The binder covered a largely hydrophobic surface of a STAS/SEC14 domain-containing protein, formed by a tryptophan-bearing loop and neighboring helices, with charged residues around its rim. The starting design was a 66-residue minibinder that laid two helices and their connecting loop across this surface.

Target sequence: MITHKILTDEAVVVVIPNGPLTETDFVQLTADVDAWLATHQSLNGLLIYTKTFPGWEDFDGLLEHIKFVKDHHQKIGKVALVSDSKLATIAPRLAKHFIEAQIKTFGYDHYGSALAWLDS

Starting binder: SEERRRRRREKRELADDIFDAANYAKYVLEEEAGEFSREDQAMLAHMRRIFLGGVAKIERELAEEQ

Co-folded model of the target and the binder:
């Protein structure tokens, strides 16, 4: 389960997981990102804001997550993972074959630094 | 058709990529587990089970399309 918001001035999608990620979560996220891209050329980035690594509910959730990344990697230049979970530090290695965006990890209390990095 | 061949190739590549992720998760759990909390270890093990189940699912789908 996720909530998300597009910060209009920053052109950043903020994603806040509330539990294991599902296929429906990514279908809804995709709909809103695609609506933004229909009137804008790109996003500066994606900010994932989570204390702990949420994981996926099942394989359908993982598959839709991978599809989202592949479909949008050229329109989203950077991904900031704002989390205290040490699993975030190995996420690039776990997904190296299907992630082409720049990925950077920030501590949970460094949301502002993450936004600044996405804007740079 | 050319589109069907491309989609089958992409499925095989996806399965290979997920299997590589499962192998890396296995490596971390076996060789670097002490670097992670018990909760993170459990999550990584859960993720690995999803990866392997997904690889098996894709491979079954490719075989059924023969």
């Amino acid at each position: 389960m996720i909530t998300h918001k597009i910060l209009t001035d920053e052109a950043v999608v903020v994603v806040i997981p509330n539990g294991p990620l599902t296929e429906t979560d990514f279908v809804q996220l995709t709909a809103d990102v695609d609506a933004w891209l229909a009137t804008h050329q790109s996003l500066n980035g994606l900010l994932i804001y989570t204390k702990t690594f949420p994981g996926w509910e099942d394989f359908d959730g993982l598959l839709e997550h991978i599809k989202f990344v592949k479909d949008h990697h050229q329109k989203i230049g950077k991904v900031a993972l704002v989390s205290d979970s040490k699993l975030a530090t190995i996420a690039p290695r776990l997904a190296k074959h299907f992630i082409e965006a720049q990925i950077k990890t920030f501590g949970y209390d460094h949301y502002g630094s993450a936004l600044a990095w996405l804007d740079s | 058709s050319e589109e069907r061949r491309r989609r089958r190739r992409e499925k095989r590549e996806l399965a290979d990529d997920i299997f590589d992720a499962a192998n890396y998760a296995k490596y971390v759990l076996e060789e670097e587990a002490g670097e992670f909390s018990r909760e993170d270890q459990a999550m990584l093990a859960h993720m690995r089970r999803i990866f392997l189940g997904g690889v098996a699912k894709i491979e079954r789908e490719l075989a059924e399309e023969q």

All structures and outcomes here were model predictions, and none was tested in the laboratory. Each mutant was built on and compared with the template, meaning the best design up to that point.

The mutation L14S replaced a leucine in the binder's first helix that rested against target I66. For this variant, binding probably deteriorated sharply, and the model could not place it with confidence. Serine is small and polar, so it likely left a hydrophobic contact unfilled, and it also favors a helix less than leucine does.

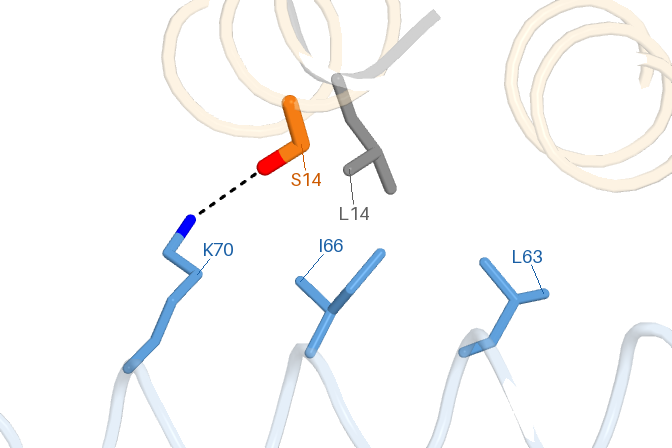
L14S is shown near target L63, I66 and K70, with the old side chain in gray, the new one in orange and target residues in blue. Each close-up shows one of several predicted models, with close polar atoms joined by dashes; the discussion ignores those that don't recur across predictions.

I18M changed a first-helix isoleucine that lay against target F59. The mutant was predicted to lose affinity. Methionine reached target F59, L62 and F98, but binder I58 left F59 and binder D40 lost its hydrogen bond to target S85. The longer, more flexible chain may have bought its reach at the expense of the fit elsewhere.

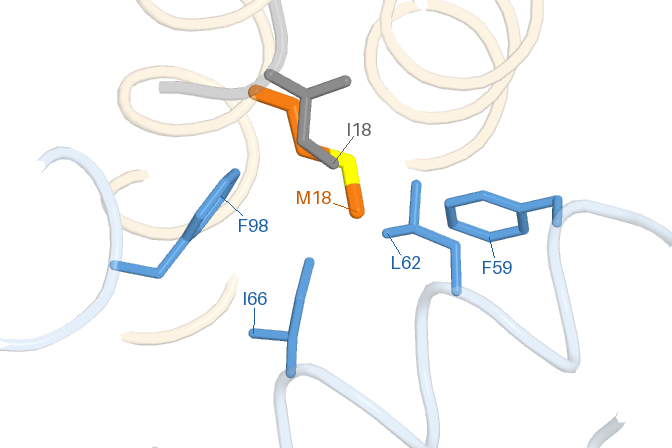
I18M is shown with target F59, L62, I66 and F98.

I18R put arginine in place of the same isoleucine, next to target F59. Computed affinity was flagged as far lower, and no reliable pose emerged. Burying a charged group among nonpolar side chains is costly, which could explain the result.

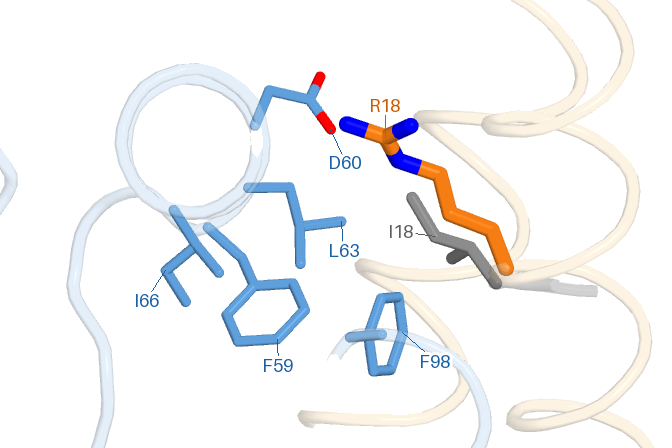
I18R is shown among target F59, D60, L63, I66 and F98.

I18F offered an aromatic ring where the isoleucine had met target F59. It impaired binding in the model. The ring touched target F59, L62, I66 and F98, while binder L14 lost I66 and binder I58 lost F59. It seemed to displace its neighbors, so wider contact by one residue did not make a better interface.

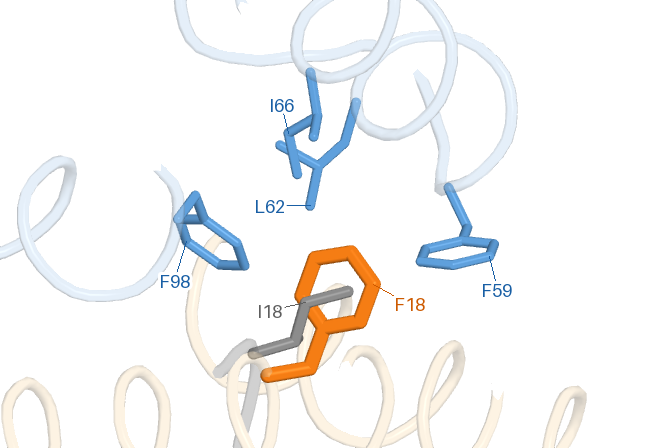
I18F is shown against target F59, L62, I66 and F98.

M47W+G54A altered the binder's second helix, where M47 sat on target F53 and W56, and G54 only grazed target F59. Predicted affinity stayed about the same. The tryptophan kept those partners and added target G55, L87 and L94, and the alanine met target L63. Binder I18, D40 and M43 each gave up a contact, which may have offset the gains.

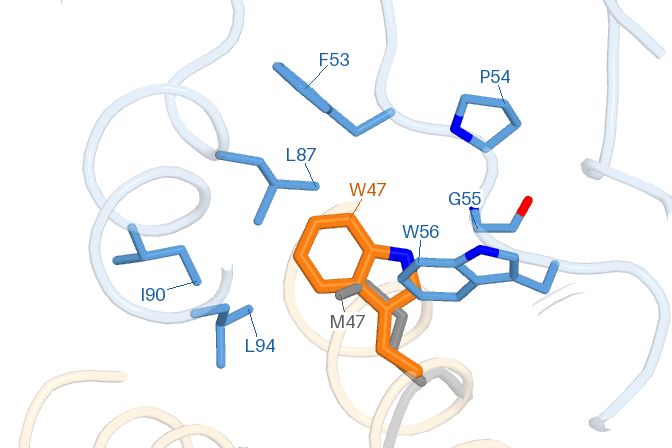
M47W is shown with target F53, G55, W56, L87 and L94.

G54F placed a large ring at the glycine that skimmed target F59. I read the prediction as a heavy loss for binding. The complex had no dependable pose. Glycine probably let the second helix pass close to the target, leaving too little room for phenylalanine.

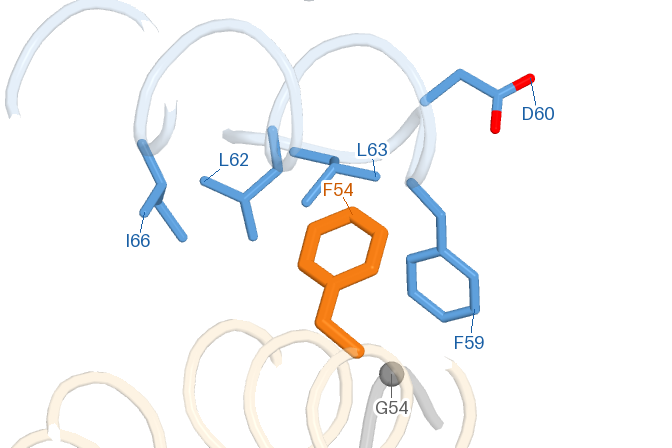
G54F is shown near target F59, D60, L62, L63 and I66.

A25L enlarged a first-helix alanine that only just reached target L94. For this variant, predicted binding improved. Leucine settled against L94, binder A21 gained target H97 and F98, and binder E32 formed a salt bridge with target R93, although a few contacts elsewhere lapsed. The leucine likely filled spare hydrophobic space, and A25L entered the template.

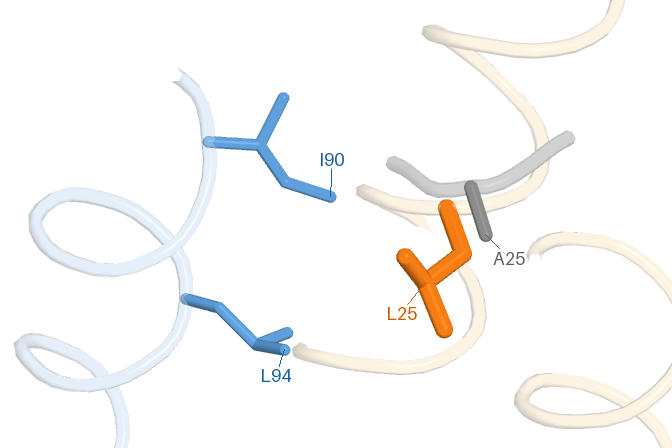
A25L is shown beside target I90 and L94.

E32R+F51L changed the binder glutamate paired with target R93 and a second-helix phenylalanine lying on target W56, L62 and L94. The mutant roughly kept its computed affinity and was not adopted. Arginine lost the salt bridge and merely brushed target T89 and I90, while leucine retained W56 and L62. Neither the bridge nor the ring appeared essential, though opposing effects could have cancelled.

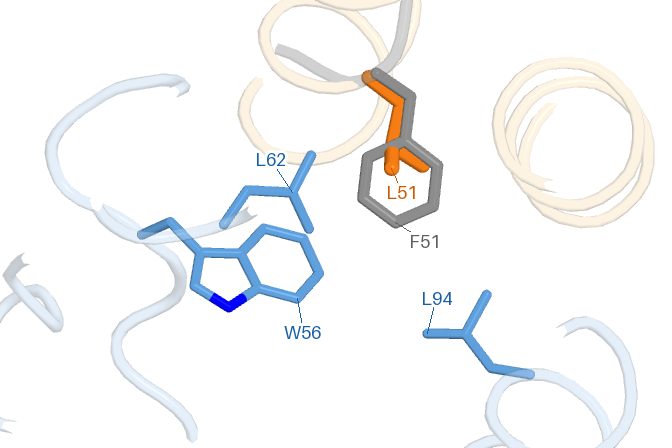
F51L is shown with target W56, L62 and L94.

A21Q+G54Y replaced the binder alanine tucked against target H97 and F98, along with the glycine near target F59. The model marked affinity steeply down and found no convincing pose. Both changes added bulk where the fit was probably close. The earlier G54F result made tyrosine a plausible cause, but the glutamine's share was unknown.

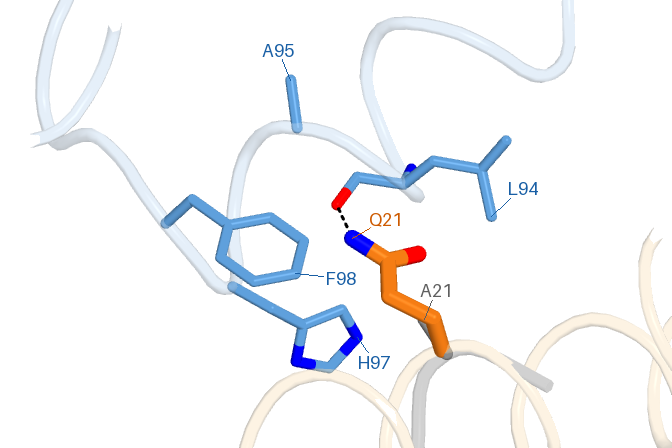
A21Q is shown near target L94, A95, H97 and F98.

D17F exchanged a first-helix aspartate that touched target F98. It severely impaired modelled binding. The new ring still met F98, but binder I18 lost that residue, and binder A21 lost both F98 and target H97. Phenylalanine may have crowded its neighbors off the patch, a cost that new contacts with target I90 did not repay.

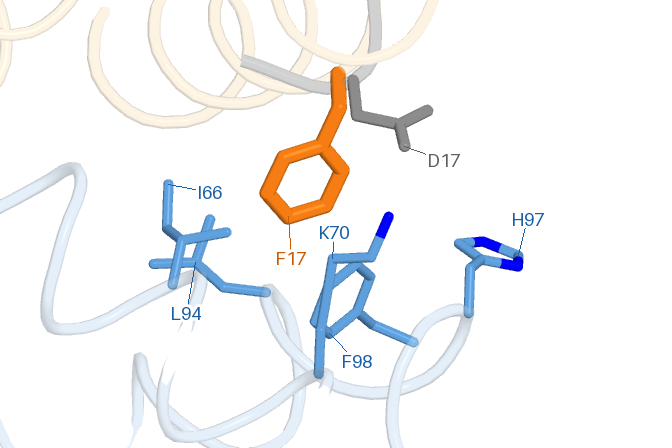
D17F is shown with target I66, K70, H97 and F98.

I18K introduced lysine at the isoleucine, which in this template contacted target F59, I66 and F98. Predicted affinity went down. The pose shifted, with lysine keeping F98 and forming a salt bridge to target D60, while binder H46 lost its hydrogen bond to the backbone of target W56. Satisfying the charge apparently pulled the binder out of a better fit.

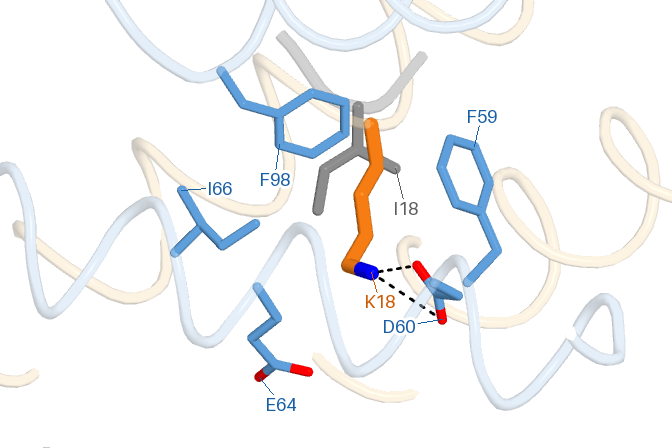
I18K is shown among target F59, D60, E64, I66 and F98.

E35D shortened a glutamate at the end of the binder's first helix, by then only marginally in contact with target K86. As I saw it, the prediction was a gain for binding. Aspartate was just as marginal there. Binder M43 regained target P54, while the bridge from binder E32 to target R93 and the contact of binder K57 with target F59 disappeared. These contacts did not explain the improvement. E35D joined A25L in the template.

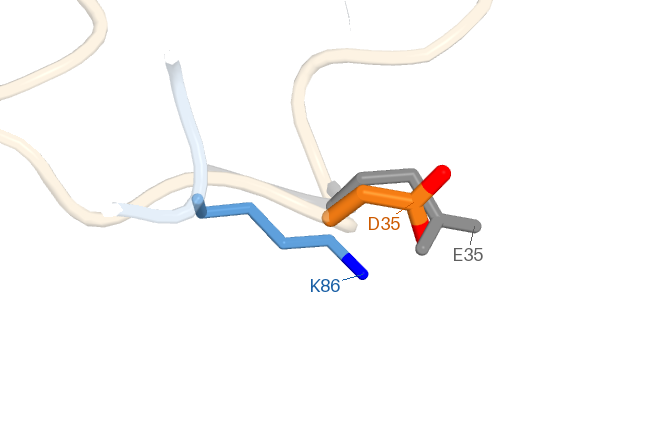
E35D is shown beside target K86.

F51Y added a hydroxyl to the binder ring that lay on target W56 and L62. For this variant, binding probably weakened. Tyrosine kept both partners, and binder D17 gained a salt bridge to target K70, but binder L14 slipped off target I66. The hydroxyl may have been poorly accommodated in these nonpolar surroundings.

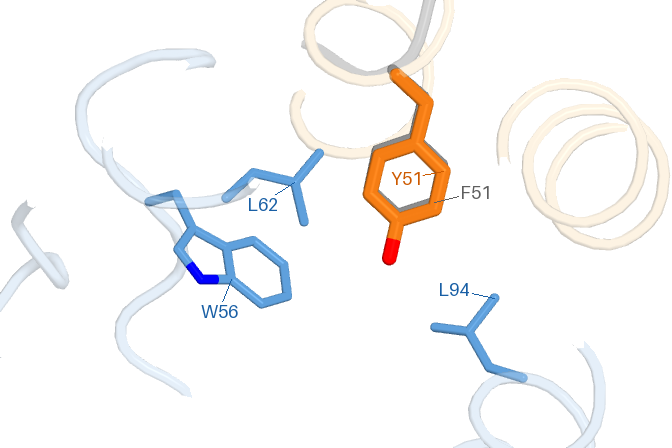
F51Y is shown with target W56, L62 and L94.

L14K+G54L replaced the binder leucine on target I66 and the glycine bordering target F59. The mutant was predicted to lose a great deal of affinity. Neither new residue held a stable contact, and binder I18 came away from F59 and I66. Charge at a hydrophobic site and bulk in a narrow gap were both plausible causes, and they could not be separated.

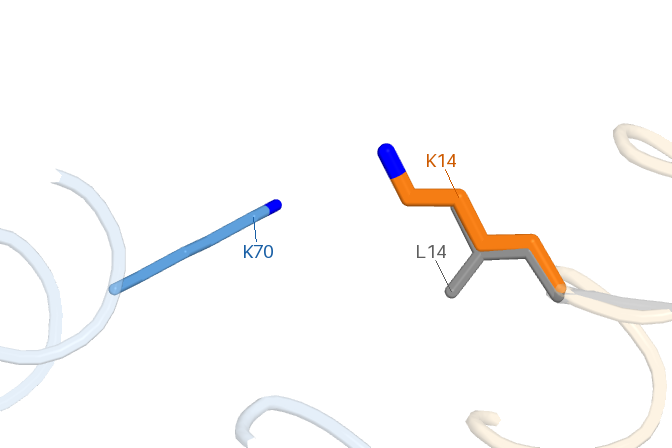
L14K is shown near target K70, with the old binder laid onto the new pose.

Y24R+F51M changed a first-helix tyrosine spanning target I90, R93 and L94, and the phenylalanine on target W56 and L62. Computed affinity registered as higher. Arginine kept L94 but sat near the like charges of target R93 and K96, and methionine kept only W56. Binder D20 gained target H97, binder V28 gained I90, and the bridge from binder E32 to R93 returned. Removing the rings may have let the helices seat better, but neither mutation could be credited alone. Both were carried into the template.

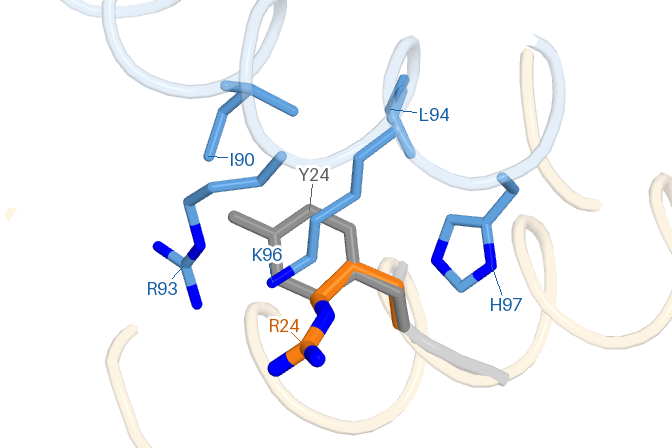
Y24R is shown with target I90, R93, L94, K96 and H97.

G54A, now on its own, added a methyl group at the glycine that just skirted target F59. It did little to move predicted binding, and the template was kept. Alanine touched target L63 and binder K57 reached F59, but binder I18 and I58 lost F59 and binder L14 lost target I66. A methyl seemed to fit, with no net benefit.

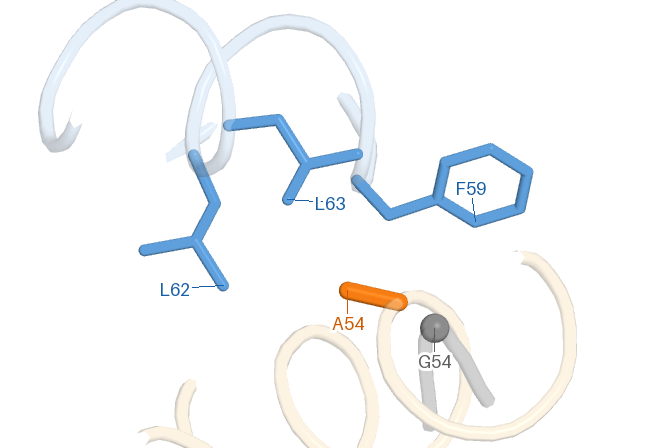
G54A is shown near target F59, L62 and L63.

D17V+F36E replaced the binder aspartate beside target F98 and the loop phenylalanine that covered target K86, L87 and I90. Predicted affinity fell a long way. Valine still touched F98, but glutamate made no lasting contact, even with the positive K86 available. Binder I18 lost F98, and binder D20 and A21 lost target H97. Loss of the loop's hydrophobic anchor was a likely contributor, though D17F had shown that position 17 was sensitive too.

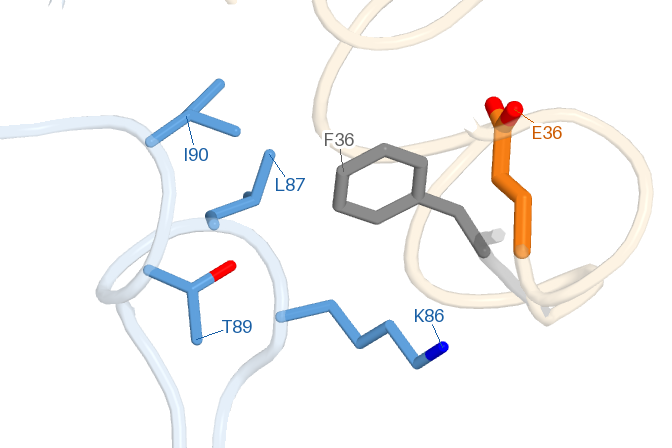
F36E is shown with target K86, L87, T89 and I90.

I18V trimmed a single carbon from the binder isoleucine that contacted target F59, I66 and F98. I took the computed result as a loss for binding. Valine retained only F98, and was presumably too short to span the patch.

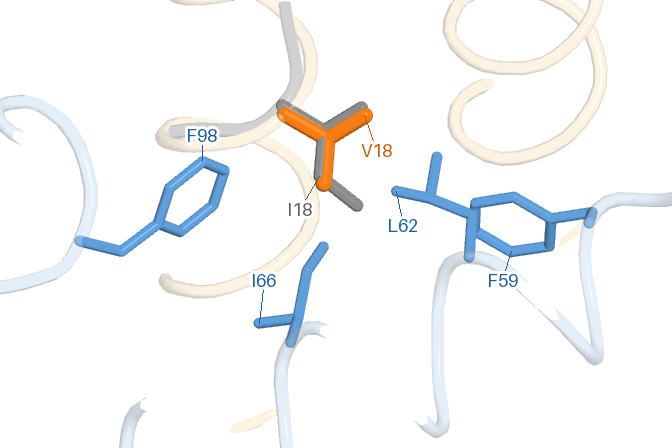
I18V is shown with target F59, L62, I66 and F98.

The best design overall carried Y24R+A25L+E35D+F51M. It was predicted to bind far better than the starting design, with a confidently modelled interface.

Final binder: SEERRRRRREKRELADDIFDAANRLKYVLEEEAGDFSREDQAMLAHMRRIMLGGVAKIERELAEEQ

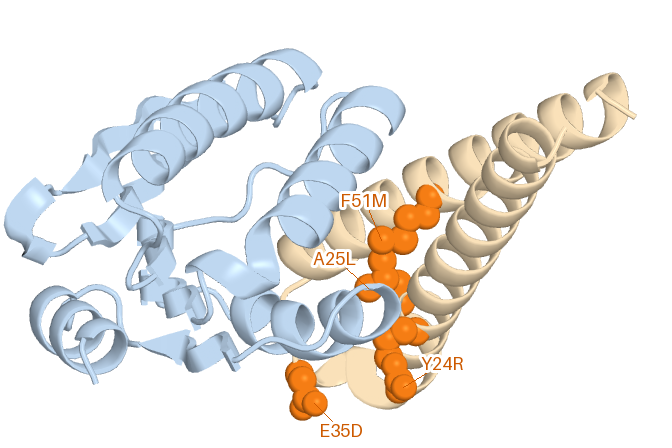
The whole final complex is shown with the target in pale blue, the binder in pale orange and the side chains that differ from the start as orange spheres.

The predictions favored nonpolar side chains closely matched in size to the space available. On the binder's first helix, that meant L14 against target I66, I18 across target F59, I66 and F98, and L25 on target L94. Isoleucine outperformed every shorter, longer, aromatic or charged replacement tried at position 18. Binder D17 and A21, beside target F98, were best left as they were, although A21 was never varied alone.

The binder's loop placed F36 on target K86, L87 and I90, a hydrophobic contact that seemed worth keeping. On the second helix, M43, M47, I50 and M51 covered the target's loop around W56, and H46 hydrogen-bonded to its backbone, though M43, H46 and I50 were never mutated. Binder position 51 accepted leucine or methionine in paired changes, while position 54 suited glycine or alanine.

The models disfavored polar or charged residues at binder positions 14 and 18, a ring at 17, a hydroxyl on the ring at 51 and bulk at 54. At the rim they preferred aspartate to glutamate at 35, for unclear reasons, and accepted arginine at 24 together with M51. New salt bridges and extra contacts were unreliable guides, and often came at the cost of the hydrophobic packing already in place.